Interviewer: The target is a DUF952 domain-containing protein from Acetobacteraceae, and the binder is a 69-residue minibinder.

Target sequence: MKKQIVYKILTASEYAALVHDGTFPGSLLDISDGFIHMSTADQVTATVDLYFKGQSGLMLAAIDQEVLGPSLRWEVSRAGQIFPHFYGPLTLAAIIRLSPVTRNREGQVEIISH

Starting binder: DDYEVFIDMIRLYFEQNGIELDDSLTPKELLELYEEYLSKNENVIAIEFYFNDDGELENFFIYFRRKKR

Here is the predicted structure of the unmutated complex.
Amino acid sequence: MKKQIVYKILTASEYAALVHDGTFPGSLLDISDGFIHMSTADQVTATVDLYFKGQSGLMLAAIDQEVLGPSLRWEVSRAGQIFPHFYGPLTLAAIIRLSPVTRNREGQVEIISH
Amino acid sequence: DDYEVFIDMIRLYFEQNGIELDDSLTPKELLELYEEYLSKNENVIAIEFYFNDDGELENFFIYFRRKKR
């Protein structure tokens, strides 16, 4: 059975704080909304294009959904799509890997399975 | 070109965590320090660096130990 991975896009300063502190309470938007916005592999490119356009130094966190547990909820959000929303702080215990956001020639954010 | 961005991201990690670096560090020395500091974090199990044919950093991955519930 394949493990399902969800993703968080972090700014450079957010990734630095997460690795140093071991926990991440969410972006300003996440805190305002009351949950951490996450993405599936298929949703990452659109998320970067819509909310992070023109920003460099972004990190992609691959997150083990199994570790997040029942505080991860799948809720309807923008454009009527279902997104993973995590009701708790993100900790390094849930992170599989961190890597820079990179794009292929078609402009899609690369999701590298390791 | 992503190379300069990746180098700047790594320098920013040190700066935001209160670690002063000499601006004269070579890219190689910077990556060695980055690996050294990250390896001290108990949650980090591996760091991989990938280089293009010109020897420039092309990508990198930080892997973490997942804690069981």

Where is the site?

Designer: The binder's first helix lies by the target's Ala12 to His20 helix, and its second strand pairs with the target's Ile96 and Leu98. Every structure and binding effect here is computed rather than measured.

Interviewer: With binder swaps Gln16 to Arg, Phe60 to Trp and Arg66 to Asp, how does binding compare with the start?

Designer: It's predicted to be worse. Arg16 leaves the target's Ser13 and Ala16, and Asp66 gains a salt bridge to its Lys3 but faces like-charged Asp64. Trp60 keeps its neighbours, though the pose shifts.

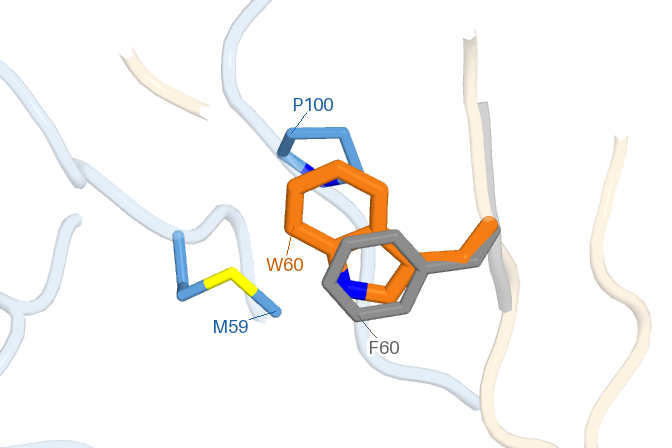
Phe60 to Trp beside target Met59 and Pro100, with the old side chain gray, the new orange and target residues blue. These views use one predicted model apiece and draw its polar contacts as dashes; some don't hold up in repeat predictions, and the text doesn't count them.

Interviewer: What happens with Glu48 to Ser, Phe60 to Tyr and Phe64 to Tyr?

Designer: Predicted binding deteriorates sharply. Tyr60 loses the target's Met59, Tyr64 loses its Arg97, and the binder's Asn41 and Asn43 let go. Added hydroxyls may suit these greasy patches poorly.

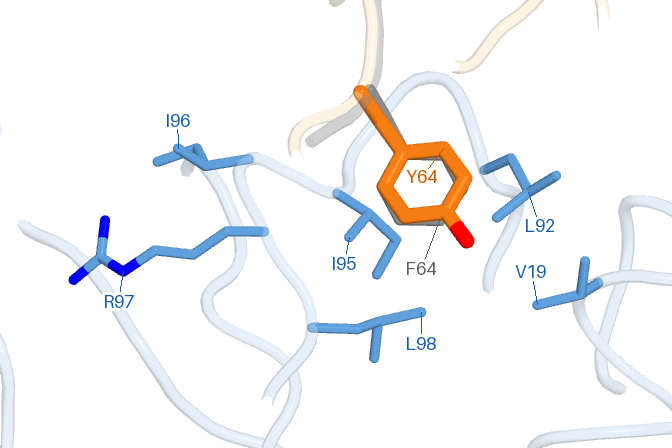
Phe64 to Tyr near target Leu92, Ile95 and Arg97.

Interviewer: Is combining Val5 to Ile, Met9 to Leu and Leu33 to Ala neutral?

Designer: No, it's modelled as detrimental. Ile5 leaves the target's Ser56. Leu9 keeps only Gly57, losing Met59, Pro100 and a backbone hydrogen bond to Tyr15.

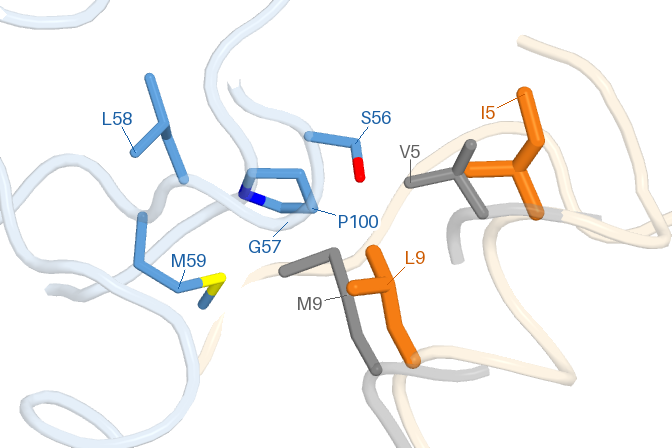
Met9 to Leu and Val5 to Ile near target Ser56, Gly57 and Met59.

Interviewer: Do Ile10 to Leu, Phe61 to Trp and Ile62 to Met enhance binding?

Designer: No, expected binding falls steeply, and no reliable arrangement emerges. Phe61 normally rests against the target's Ser99, Ile112 and His114, where tryptophan might be too bulky.

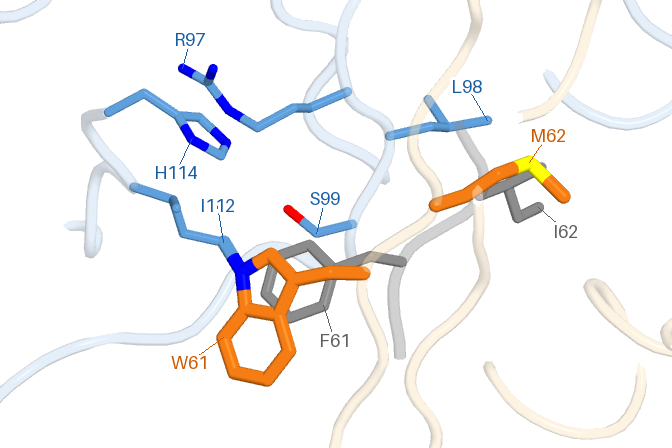
Phe61 to Trp and Ile62 to Met by target Leu98, Ser99 and Ile112.

Interviewer: Weaker or stronger with Tyr50 to Lys, Phe61 to Tyr and Phe64 to Val?

Designer: Weaker, by prediction. Tyr61 loses the target's His114, and the pose moves. Val64 keeps its backbone bond but misses the target's Arg97 and Leu98, presumably being too short.

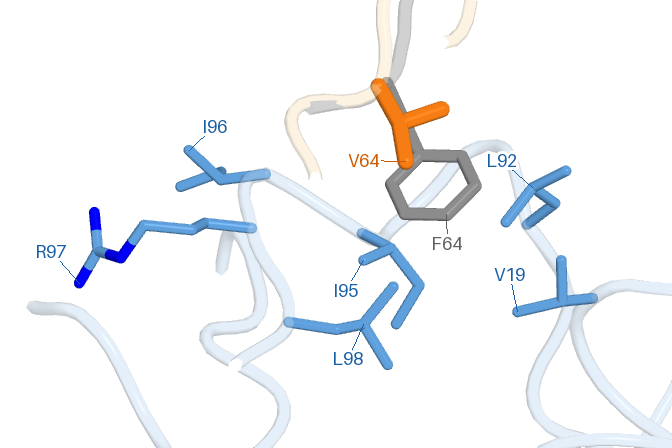
Phe64 to Val near target Leu92, Ile95 and Leu98.

Interviewer: How do Phe61 to Leu, Ile62 to Leu and Tyr63 to Arg compare with the best design so far?

Designer: Far worse, computationally. Leu62 gains the target's Tyr15, but Leu61 trades Ser99, Ile112 and His114 for Arg97, and Arg63 only grazes Ile96. The flat rings probably cover this surface better.

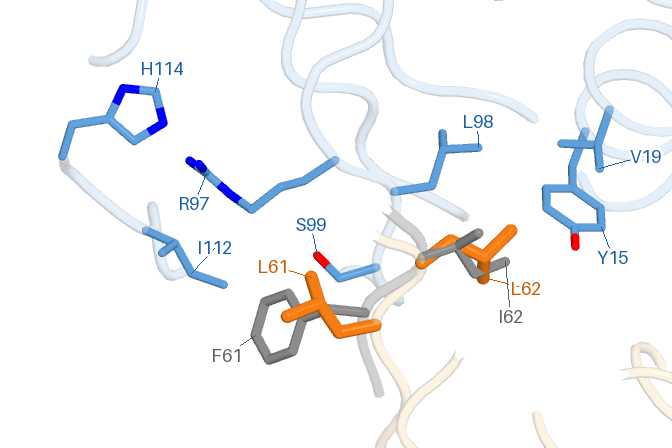
Phe61 to Leu and Ile62 to Leu near target Tyr15, Arg97 and Ser99.

Interviewer: What comes of Met9 to Ala, Asn59 to Met and Arg66 to Leu?

Designer: Predicted binding deteriorates. The new methionine reaches the target's Pro100 and Thr102, and Leu66 lies along Ala94 to Ile96, without arginine's salt bridge. Tiny Ala9 merely brushes Gly57, which may outweigh those gains.

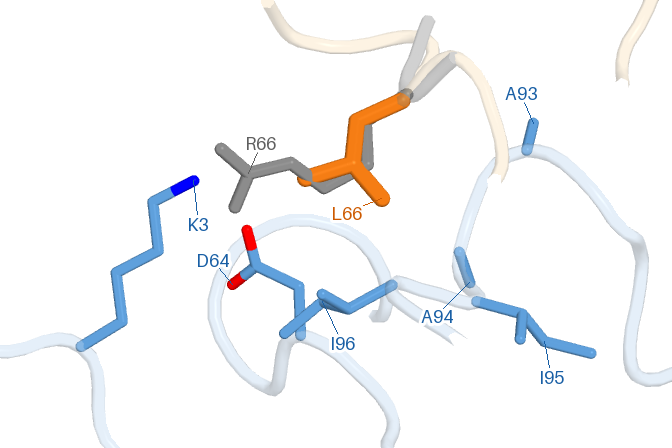
Arg66 to Leu near target Asp64, Ile95 and Ile96.

Interviewer: Are Phe60 to Leu, Arg66 to Asp and Lys67 to Arg neutral together?

Designer: No, they're predicted to be very detrimental. Leu60 loses the target's Met59, Asp66 finds no lasting partner, and Arg67 lacks lysine's backbone bond to the target's Ala93.

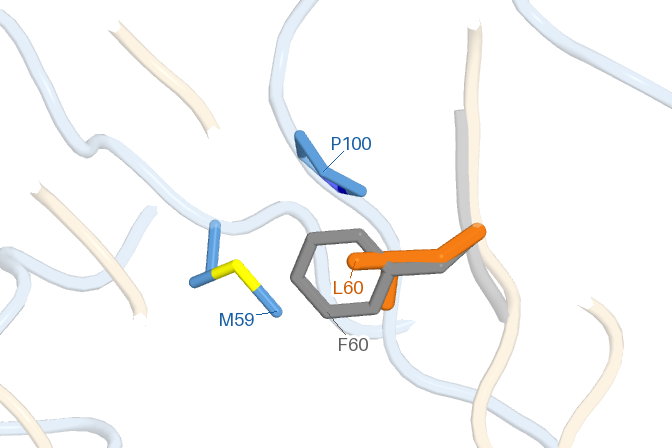
Phe60 to Leu beside target Met59 and Pro100.

Interviewer: Do Asp2 to Asn, Tyr34 to Arg and Tyr63 to Phe improve binding?

Designer: No, modelled binding drops greatly, leaving the placement uncertain. Tyr34 normally hydrogen-bonds to the target's Tyr15, and Tyr63 lies against Arg97 and His114. Either swap could matter.

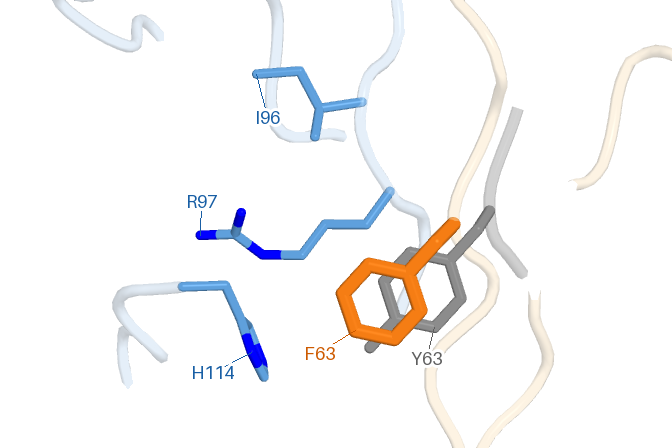
Tyr63 to Phe near target Arg97 and His114.

Interviewer: Weaker or stronger with Phe6 to Ala, Met9 to Leu and Asn17 to Ala?

Designer: Neither; the prediction is about level. Ala6 leaves the target's Pro100, and Ala17 loses the hydrogen bond to His20. This time Leu9 keeps methionine's contacts and adds the target's Ala12, so leucine's fit apparently depends on its neighbours.

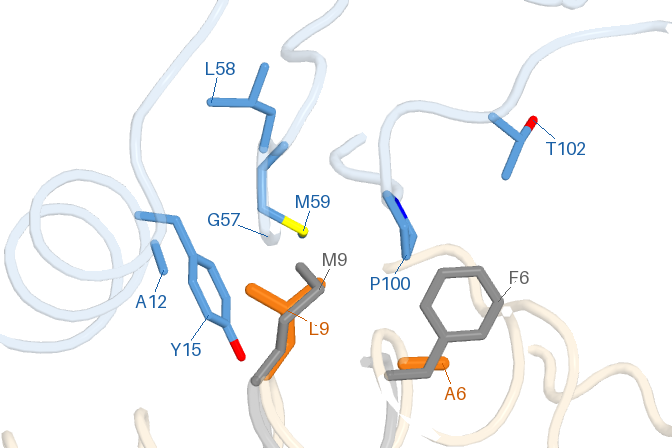
Met9 to Leu and Phe6 to Ala near target Tyr15, Met59 and Pro100.

Interviewer: How does binding compare with Phe6 to Arg, Phe60 to Leu and Phe61 to Asp?

Designer: It's expected to be much worse, with no dependable pose. These rings normally cover the target's Met59, Pro100 and Ile112, a nonpolar surface where charges are probably costly.

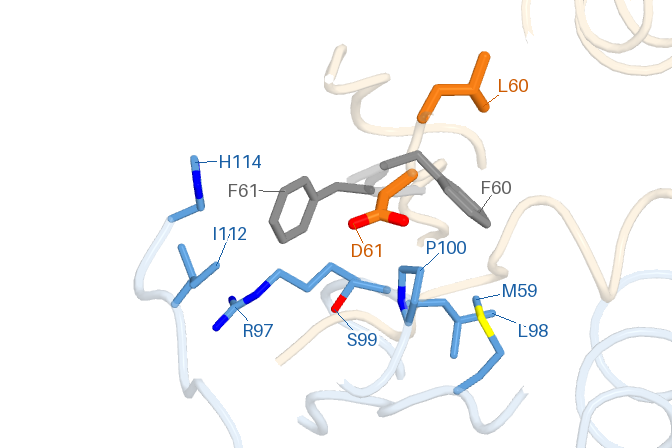
Phe61 to Asp and Phe60 to Leu, overlaid on the earlier pose, near target Met59, Pro100 and Ile112.

Interviewer: What happens with Asn59 to Trp, Arg65 to Met and Arg66 to Glu?

Designer: Computed binding deteriorates. Met65 gains a backbone bond to the target's Ile96, but Trp59 and Glu66 make no lasting contact. The salt bridge to the target's Asp64 goes, and an acid may be unwelcome near it.

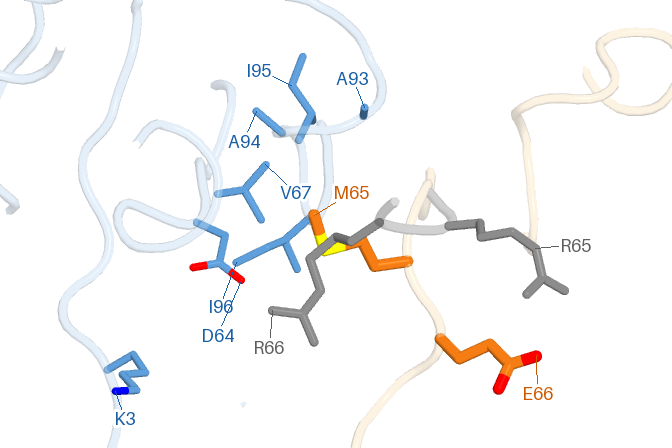
Arg65 to Met and Arg66 to Glu near target Asp64 and Ile96.

Interviewer: Is the variant with Tyr13 to Asp, Asn41 to Asp and Phe60 to Pro neutral?

Designer: No, it's predicted to be severely detrimental, with no trustworthy docking. Asp13 removes a ring from the target's helix, Asp41 lacks asparagine's donor for the target's Val19 backbone, and proline may distort the strand.

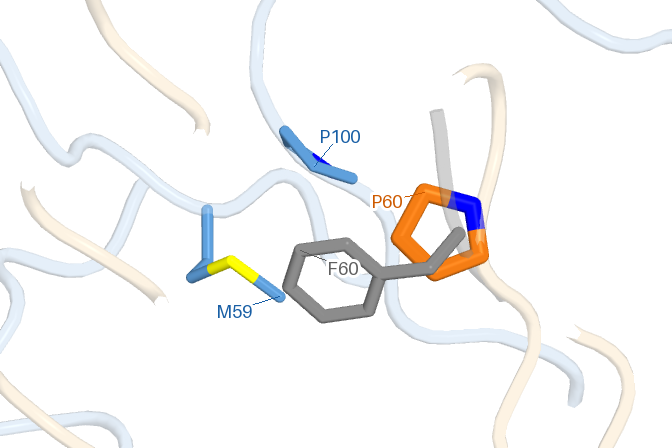
Phe60 to Pro beside target Met59 and Pro100.

Interviewer: Do Phe6 to Trp, Met9 to Lys and Ile62 to Phe enhance binding?

Designer: No, predicted binding falls heavily, and the complex is unresolved. Lysine could bury a charge by the target's Met59 and Pro100, while the larger rings might crowd the interface.

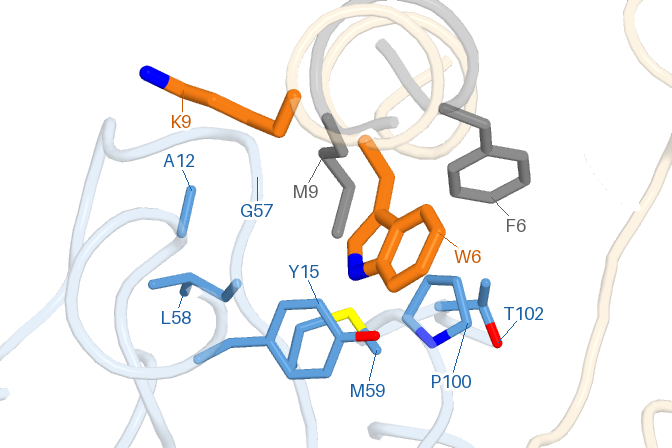
Met9 to Lys and Phe6 to Trp near target Met59 and Pro100.

Interviewer: Weaker or stronger with Leu38 to Val, Phe64 to Tyr and Lys67 to Leu?

Designer: Weaker, as modelled. Leu67 loses the backbone bond to the target's Ala93. As in the earlier Tyr64 variant, the binder's Asn41 and Asn43 release the target's Val19 and Leu92, suggesting the hydroxyl displaces their loop.

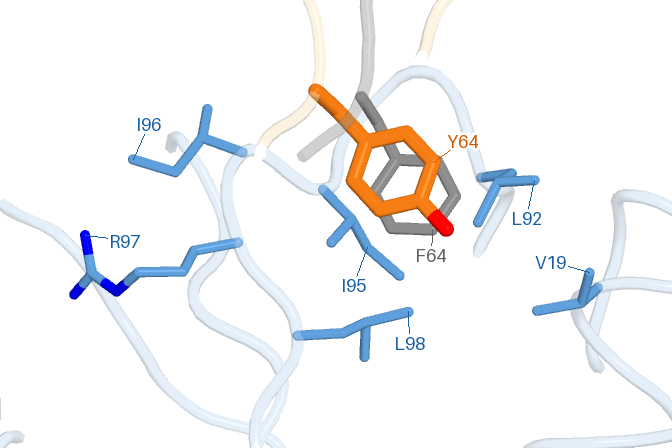
Phe64 to Tyr near target Val19, Leu92 and Ile95.

Interviewer: How do Phe6 to Ile, Tyr34 to Trp and Glu48 to Arg compare with the best design so far?

Designer: Much worse in prediction, without a credible pose. Trp34 removes the hydroxyl available to the target's Tyr15, and Ile6 removes the ring beside Pro100. Their effects can't be separated.

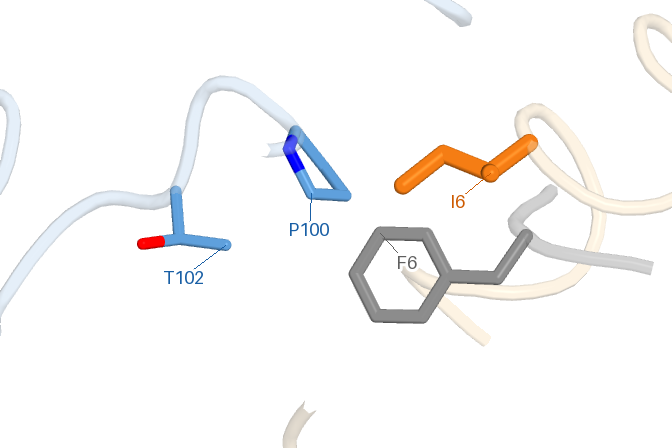
Phe6 to Ile, overlaid on the earlier pose, near target Pro100 and Thr102.

Interviewer: What happens with Tyr3 to Gln, Gln16 to Val and Arg66 to Gln?

Designer: Predicted binding improves, so this becomes the best design so far. Val16 keeps the target's Ser13 and Ala16, while Gln3 stays off the interface. Gln66 gives up the Asp64 salt bridge but hydrogen-bonds to the target's Ile95 backbone and avoids repulsion from Lys3, which may help.

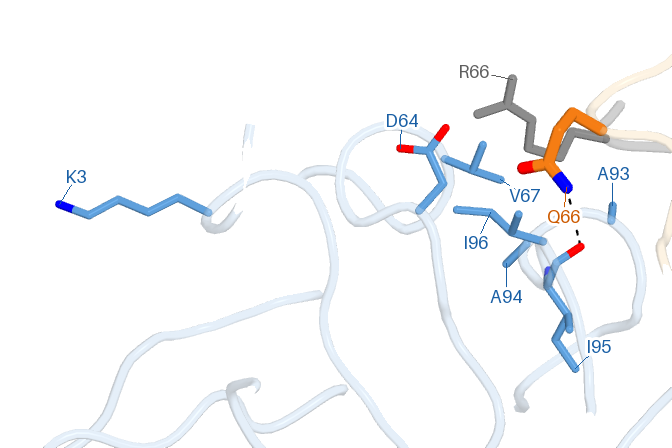
Arg66 to Gln near target Lys3, Asp64 and Ile95.

Interviewer: On that design, are Tyr13 to Phe, Asn43 to Phe and Ile47 to Val neutral?

Designer: No, they're predicted to be beneficial, and all are kept. Phe13 retains the target's Tyr15, Ala16 and Val19, and Phe43 extends from Leu92 to Ala93. Val47 makes no lasting contact. Elsewhere, the binder's Ile62 and Phe64 gain contacts, while Asn17 loses its hydrogen bond to the target's His20. Better nonpolar coverage plausibly explains the gain.

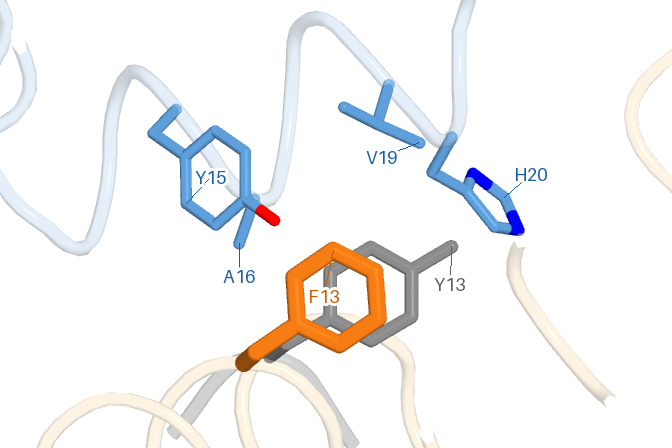
Tyr13 to Phe against target Tyr15, Ala16 and Val19.

Interviewer: Which design is best overall?

Designer: That one, carrying Gln3, Phe13, Val16, Phe43, Val47 and Gln66. It's predicted to bind better than the start, with a confidently modelled interface, in which Gln66 now hydrogen-bonds to the target's Lys3.

Final binder: DDQEVFIDMIRLFFEVNGIELDDSLTPKELLELYEEYLSKNEFVIAVEFYFNDDGELENFFIYFRQKKR

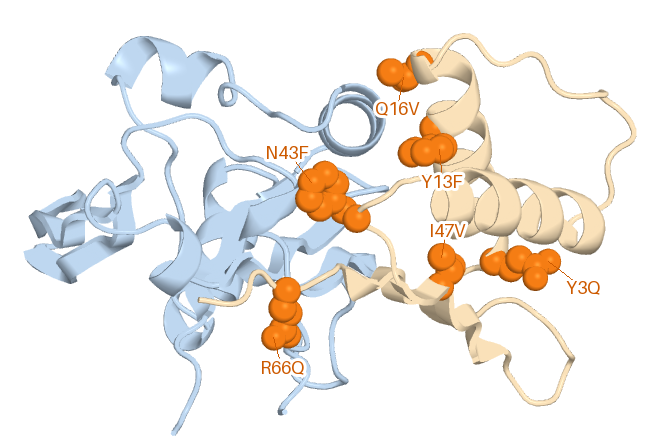
The whole final complex, with the target pale blue, the binder pale orange and side chains changed from the start as orange spheres.

Interviewer: What does this target want from a binder?

Designer: The predictions favor a strand whose positions 62 and 64 pair with the target's Leu98 and Ile96, carrying phenylalanines at 60, 61 and 64 and tyrosine at 63. Against the target's helix they favor a ring at binder position 13, valine at 16, and hydrogen bonds from Tyr34 and Asn41. Position 9 suits methionine, or sometimes leucine, beside the target's Met59. Position 43 suits phenylalanine over its Leu92, and 66 suits neutral, polar glutamine between opposite charges.

They disfavor charges on the nonpolar patches, acids at 66, tyrosine at 64, and shrinking the strand's rings. Since the swaps come in groups, each single preference remains an inference.